Designing a minibinder against Plasmodium falciparum P230

The target is a 6-Cys domain of P230, a gametocyte surface protein of the malaria parasite Plasmodium falciparum. The site is a patch of largely hydrophobic strands, bordered by loops carrying several acidic side chains.

Target sequence: IIHGCDFLYLENQTNDAISNNNNNSYSIFTHNKNTENNLICDISLIPKTVIGIKCPNKKLNPQTCFDEVYYVKQEDVPSKTITADKYNTFSKDKIGNILKNAISINNPDEKDNTYTYLILPEKFEEELIDTKKVLACTCDNKYIIHMKIEKSTMDKIKIDEK

Starting binder, 66 residues: MSEEDREIFKELLKEIEEEIDINKDNPRIVEILEVLKEQVEINAEEGSGEAHIFKKIFKNLIKKIQ

This is the structural model for those sequences.
């Protein structure tokens, strides 16, 4: 299962819809969304996994998300009020400067840029855990993915491995 | 999971293992390929039915690492 943010699913939230575009035939996303703001998808990053974003109109910001992301304090992007265009006021960072050995797979299909994936390394540096910062990208000038590295998520994984 | 998906997963795992061997002298590349291999194995066992997604991810990873 690939965790991630399926923003096409968020647009098509009806009881009648099973799948209504060609890209849903490939989707196995599960995603977390922000209960205070339906435009935000919150993801807790897990080492040794792949995460994804499905962006219906392919307008990612940064354009090369996840190769470039915004790495910002949570307090500067409050979930209740933040909008996608606010991210234009922040500086972009290369993913490799934040998460060593993470690799972004941008545009896996030459004809369809709807999907972007991030392959996460075996470990996160301790200094990244619970920093009160988020890695973020926006989609279609509307939707926002927030990615966090949380000790509580990491502790659950270690318990399950034992 | 369809028979087509099962065959795609099987072929993909073989290709990833070959790429790991090709890149055995580069630990960072091997780490990334091992992560992808494990995720492919998990999804194949769980019968997710979405083998094409992982095939696309692998193809683009190979382009990125040359």
């Amino acid at each position: 299962i690939i965790h991630g943010c399926d923003f096409l699913y968020l647009e098509n939230q009806t009881n009648d819809a099973i799948s209504n575009n060609n890209n849903n035939s490939y989707s196995i996303f599960t995603h977390n969304k922000n209960t205070e703001n339906n435009l935000i998808c919150d993801i807790s990053l897990i080492p040794k996994t792949v995460i994804g974003i499905k962006c219906p109109n392919k307008k990612l910001n940064p354009q090369t998300c996840f190769d470039e992301v915004y790495y910002v304090k949570q307090e500067d992007v409050p979930s209740k009020t933040i909008t996608a265009d606010k991210y234009n006021t922040f500086s972009k960072d290369k993913i490799g400067n934040i998460l060593k050995n993470a690799i972004s797979i941008n545009n896996p299909d030459e004809k369809d840029n709807t999907y972007t994936y991030l392959i996460l390394p075996e470990k996160f540096e301790e200094e990244l855990i619970d920093t009160k910062k988020v890695l973020a990208c926006t989609c279609d000038n509307k939707y926002i993915i927030h990615m966090k590295i949380e000790k509580s998520t990491m502790d659950k994984i270690k318990i399950d491995e034992k | 999971m369809s028979e087509e998906d099962r065959e795609i997963f099987k072929e993909l795992l073989k290709e990833i293992e070959e790429e790991i061997d090709i890149n055995k002298d580069n630990p960072r590349i091997v780490e990334i390929l091992e992560v992808l291999k494990e995720q492919v194995e998990i999804n194949a066992e769980e019968g997710s039915g979405e083998a094409h997604i992982f095939k696309k991810i692998f193809k683009n990873l190979i382009k990125k690492i040359q």

All structures here are computed rather than measured, as is every verdict on whether binding improves, declines or holds. Each candidate adds binder mutations to the current lead, the best design so far, and is compared with it.

1. Q: True or false: with E46->M + K56->N, predicted binding falls below that of the starting design. A: False; it improves, making this the current lead. M46 rests against target I1, which the glutamate only grazed, plausibly a better hydrophobic match. Binder position 56 trades a salt bridge with target D109 for packing against target P108. Either mutation could account for the gain.

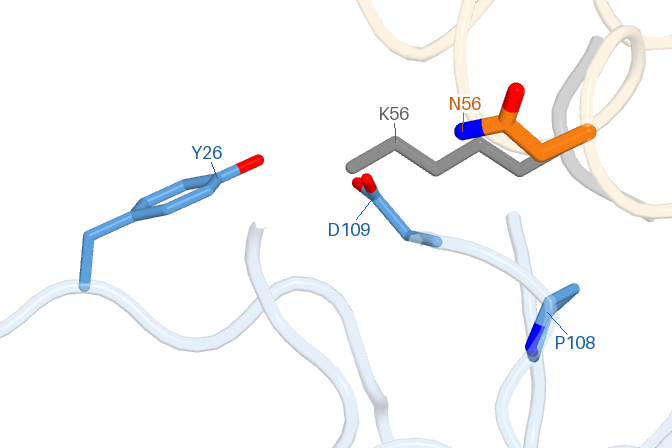
K56->N near target Y26, P108 and D109, with the old side chain gray, the new one orange and target residues blue. The close-ups each come from a single predicted structure, whose polar contacts are dashed; only those that persist from model to model count as bonds in the text.

2. Q: Does V35->R + I57->L + N60->V favour binding or disfavour it? A: It strongly disfavours predicted binding and is dropped. In the lead, V35 sits against target K48 and I119, I57 meets target Y117, and N60 hydrogen-bonds to the backbone of target P108. The mutant cannot be placed reliably, so repulsion between R35 and target K48 is only a guess.

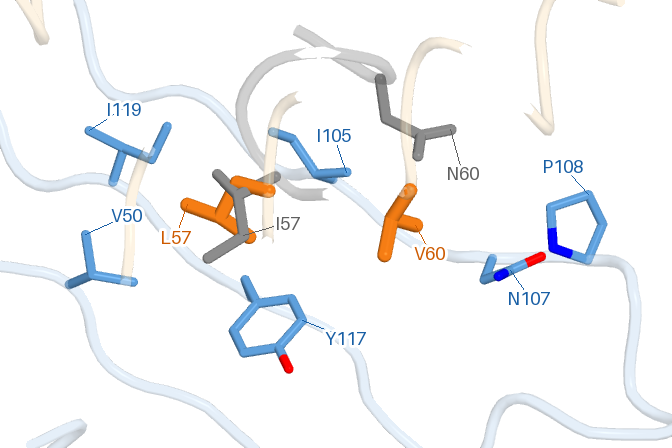
I57->L + N60->V among target V50, I105, N107, P108, Y117 and I119.

3. Q: What is the net effect of L13->I + E34->R + H52->K? A: A predicted gain in binding, and all three are kept. On helix 2, E34 had no stable partner, whereas R34 forms a salt bridge with target E122. Binder positions 13 and 52 make no lasting contact before or after, so the charge reversal is the likeliest contributor, though it is not tested alone.

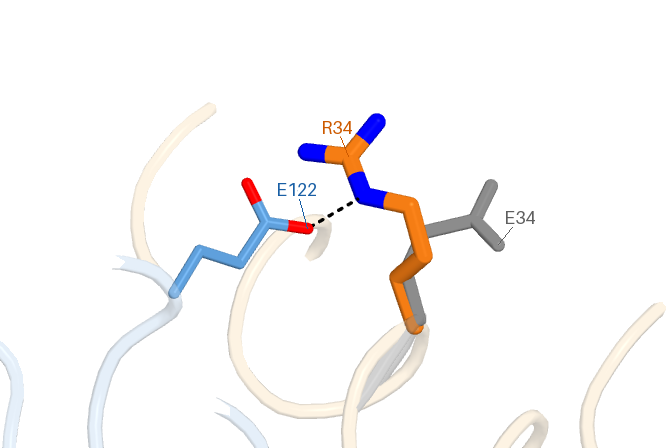
E34->R beside target E122.

4. Q: Would D25->G + R28->K + E50->T make a stronger or weaker binder? A: Neither, the prediction suggests, so the lead stays. K28 settles against target N101, which the arginine only brushed. In the binder's loops, G25 makes no steady contact and T50 merely skims target Y26.

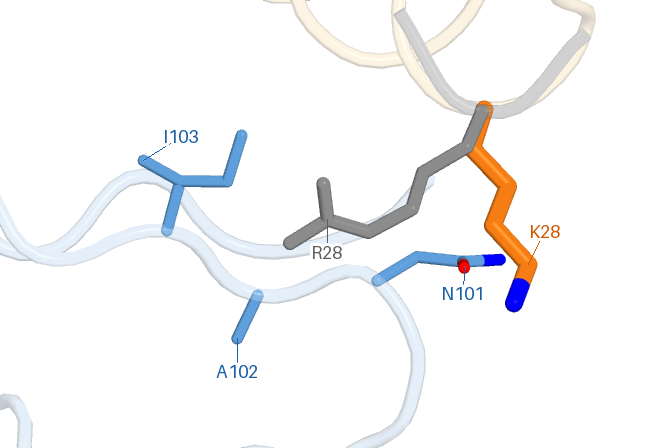
R28->K beside target N101, A102 and I103.

5. Q: Is binding increased, decreased or unchanged by R28->Q + R34->H + I53->A? A: Predicted to be about unchanged, and the candidate is set aside. H34 gives up the salt bridge to target E122, and the small A53 loses close packing with target I28 and Y117. New contacts may compensate, including Q28 against target N101 and a hydrogen bond from binder E50 to the backbone of target I2.

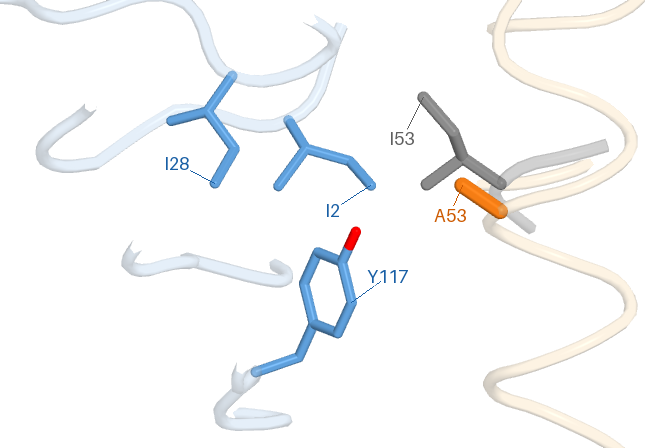
I53->A near target I2, I28 and Y117.

6. Q: True or false: N43->F + I57->Y + L61->V is expected to bind less well than the current lead. A: True, by a wide margin, so it is discarded. F43 loses a hydrogen bond to the backbone of target I1, V61 no longer reaches target I103 or I119, and Y57 extends to target Y115. The binder shifts, perhaps to fit the aromatic rings, and its E31 loses hydrogen bonds to target N101 and E122.

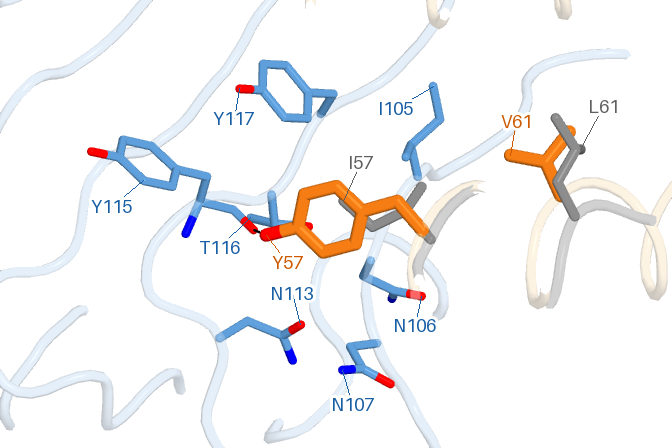
I57->Y + L61->V near target I105, N106, N107, Y115 and Y117, with the old binder laid onto the new pose.

7. Q: Does E31->L + N43->G + K64->M help binding or hinder it? A: It greatly hinders modelled binding, and the lead stands. The old side chains hydrogen-bonded to the target backbone at E122, I1 and S104 respectively, and K64 also paired with target D67. The replacements cannot supply those polar links, and M64's packing against target I103 and I105 apparently falls short of making up for them.

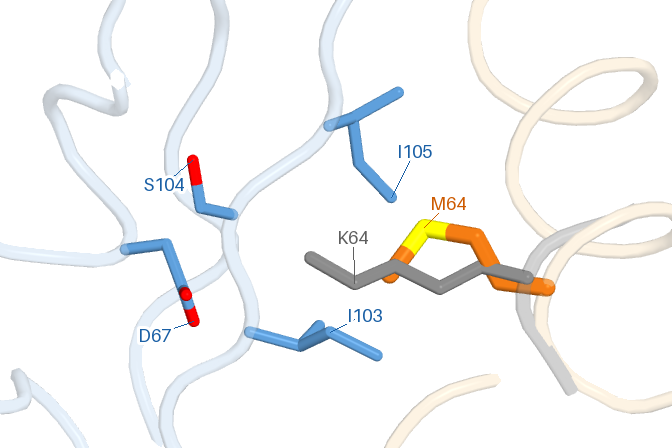
K64->M beside target D67, I103, S104 and I105.

8. Q: What is the net effect of giving the current lead E15->D + A44->K + E50->T? A: A slight predicted gain in binding, which is carried forward. Binder positions 15 and 44 have no steady target contact either way, and T50 sheds the glutamate's faint touch on target I2 and I28. The contacts do not explain this gain.

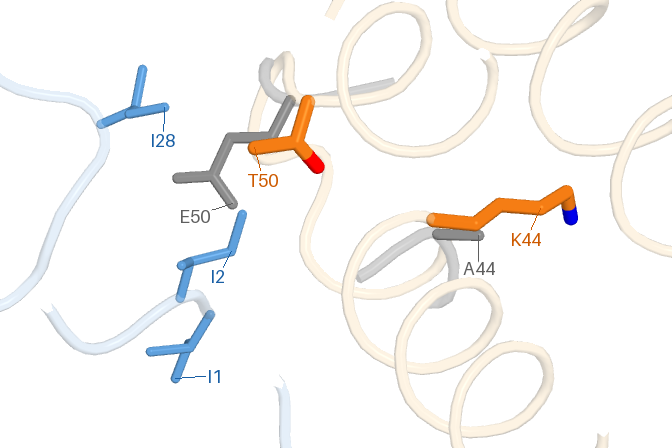
E50->T + A44->K with target I1, I2 and I28.

9. Q: Would E31->T + R34->M + N60->M be a stronger or weaker candidate? A: Weaker, by prediction, and it is not kept. T31 lacks the hydrogen bonds to target N101 and E122, and M34 cannot form the salt bridge. M60 lies against target I105 and P108 but forfeits a backbone hydrogen bond. Lost polar pairing is a plausible cause.

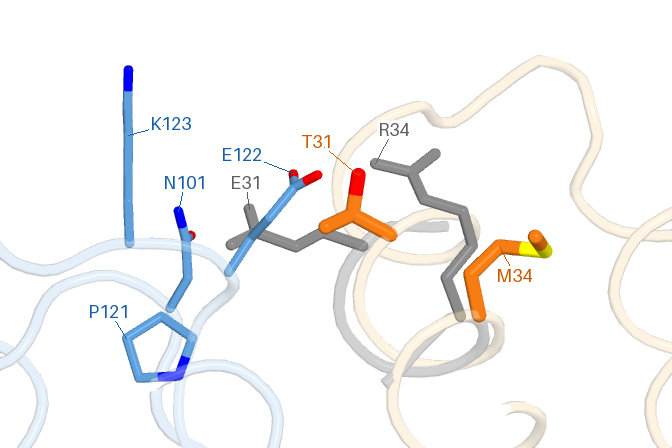
E31->T + R34->M near target N101, P121, E122 and K123.

10. Q: Does E31->R + Q39->Y + L61->S leave binding increased, decreased or unchanged? A: Sharply decreased in the prediction, so the lead remains. The mutations remove E31's hydrogen-bonding carboxylate, the Q39 amide that bonds to the backbone of target K48, and the leucine covering target I103 and I105. No trustworthy pose emerges, and the blame cannot be divided.

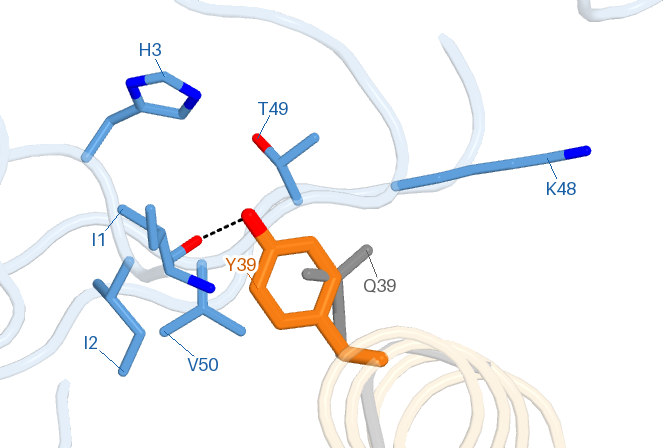
Q39->Y near target I1, I2, H3, K48, T49 and V50.

11. Q: True or false: with E7->R + D25->G + N60->G, predicted binding is poorer than the current lead's. A: False; it is about equal, and the lead is retained. Binder positions 7 and 25 lie outside the interface. G60 loses the hydrogen bond to target P108, and binder E31 loses its bond to target N101, while binder N56 gains one to target D109, possibly offsetting them.

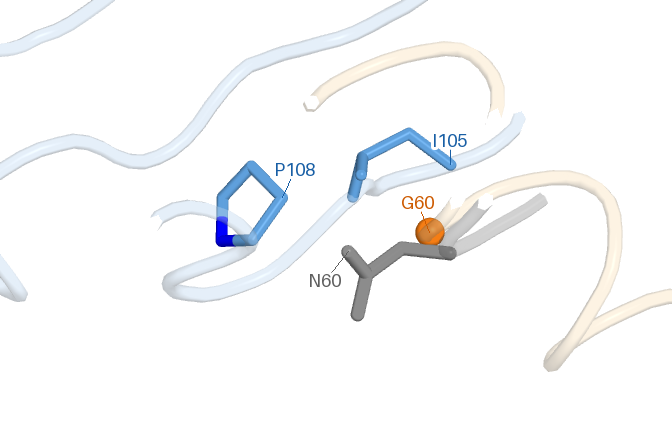
N60->G beside target I105 and P108.

12. Q: Does G49->S + N56->D + N60->G favour binding or disfavour it? A: It slightly favours predicted binding and becomes the current lead. S49 has no steady partner, and G60 only skims target I105 and P108. D56 nestles against target P108 and D109 despite the like charge, while binder K52 gains a salt bridge to that same aspartate. No single mutation can be credited.

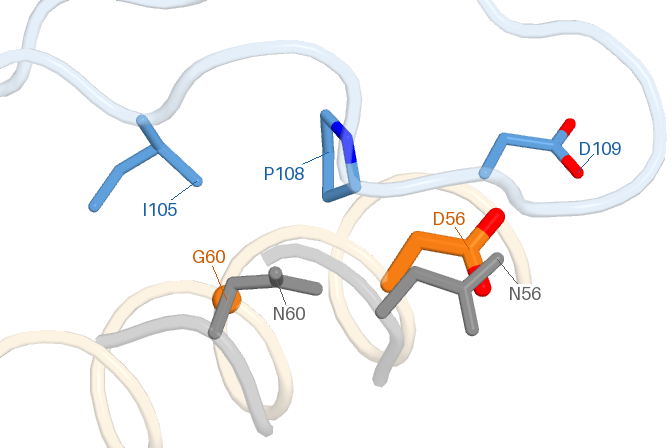
N56->D + N60->G near target I105, P108 and D109.

13. Q: On balance, what does V35->M + S48->Q + I53->V do to binding? A: It brings a large predicted loss and is rejected. Q48 gains a hydrogen bond to the backbone of target I1, and V53 keeps the isoleucine's partners. But M35 leaves target I119 for target P121 and E122, and binder E31 loses its hydrogen bonds. The longer methionine may be crowding that glutamate.

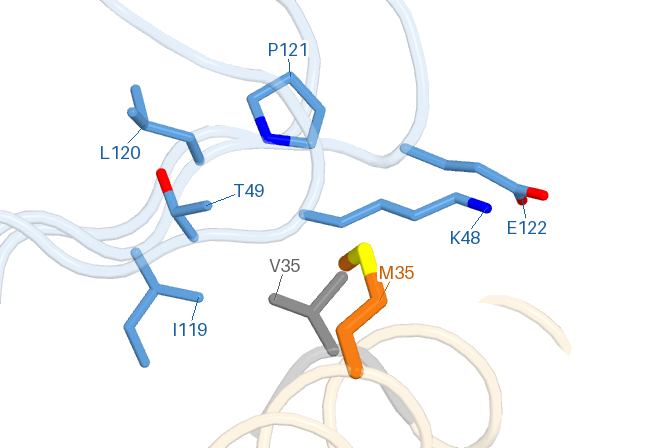
V35->M among target K48, T49, I119, L120, P121 and E122.

14. Q: Would V35->A + I53->M + K63->N bind more strongly or more weakly? A: More weakly, by prediction, so the lead holds. A35 still meets target K48 but not target I119, and binder R34 and K52 lose their salt bridges. M53 preserves hydrophobic packing, and N63 loses only a glancing contact with target E110. Alanine may be too short for its spot.

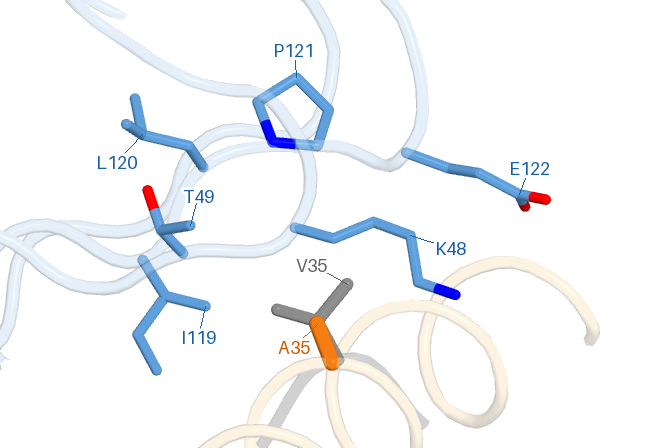
V35->A among target K48, T49, I119, L120, P121 and E122.

15. Q: Is binding increased, decreased or unchanged with S48->A + D56->N? A: Essentially unchanged as modelled, and neither mutation is adopted. A48, like the serine, has no lasting contact. N56 keeps the packing against target P108 and D109 without the like charge, but binder K52 loses its salt bridge. These effects may cancel, or both may be small.

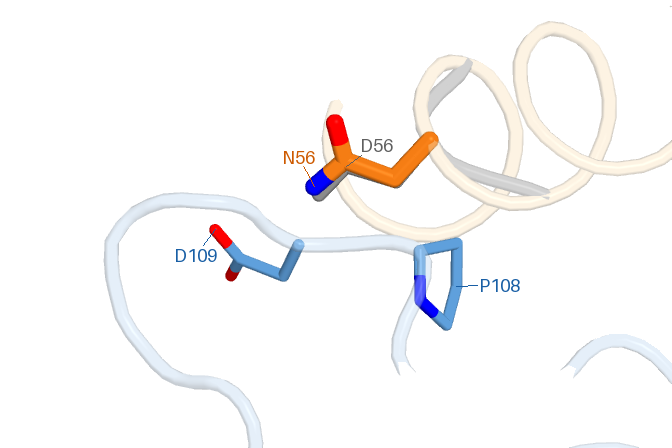
D56->N beside target P108 and D109.

16. Q: True or false: L12->A + D56->N is predicted to bind less well than the current lead. A: False; it does about as well, leaving the lead in place. Position 12, on binder helix 1, stays outside the interface. N56 hydrogen-bonds to target D109 while binder K52 again loses its bridge there, seemingly an even trade.

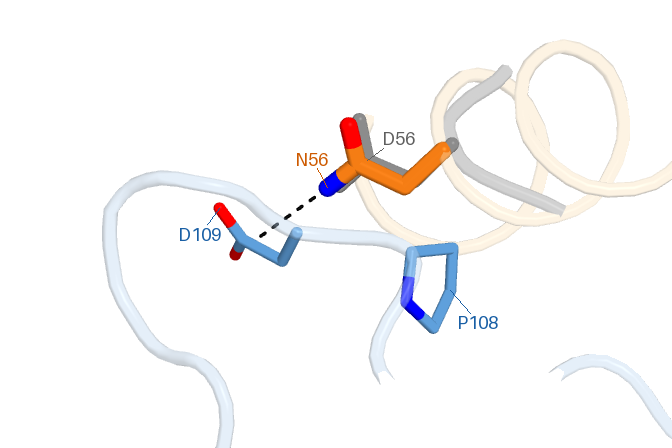
D56->N with target P108 and D109.

The best design overall is candidate 12, which includes the changes inherited from candidates 1, 3 and 8. It is predicted to bind far better than the start, with a confidently modelled interface.

Final sequence: MSEEDREIFKELIKDIEEEIDINKDNPRIVEILRVLKEQVEINKEMGSSTAKIFKDIFKGLIKKIQ

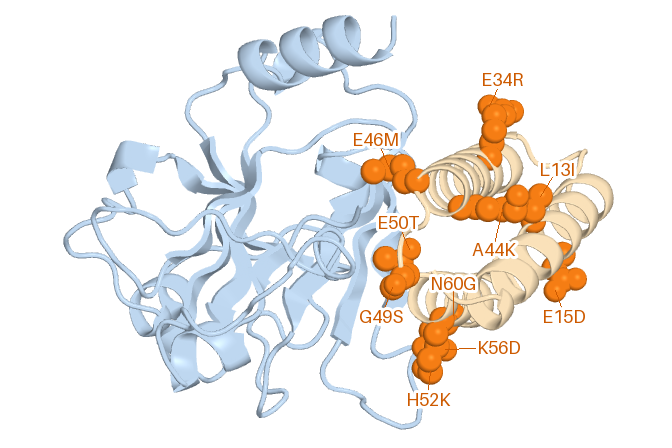
The whole final complex, with the target pale blue, the binder pale orange and side chains that differ from the start as orange spheres.

The predictions favour a binder whose helices 2 and 3 lay medium-sized hydrophobic side chains across the target's strands: binder I32, V35, I57 and L61 against target I103, I105, Y117 and I119. Binder M46 and F54 extend that cover to target I1 and I2. Around this centre, they favour polar side chains that reach the target backbone, namely binder E31, Q39, N43 and K64. Positive charges at binder positions 34, 52 and 64 pair with target E122, D109 and D67, although some candidates lose one of the first two bridges at no net cost.

Binder positions 28, 50, 53 and 56 accept some variety, and position 60 tolerates glycine. The predictions argue against resizing V35, adding aromatic bulk at 43 or 57, shrinking L61, or stripping the polar anchors, especially E31. Every candidate with such a change fares worse, though always alongside other mutations, so each warning remains an inference.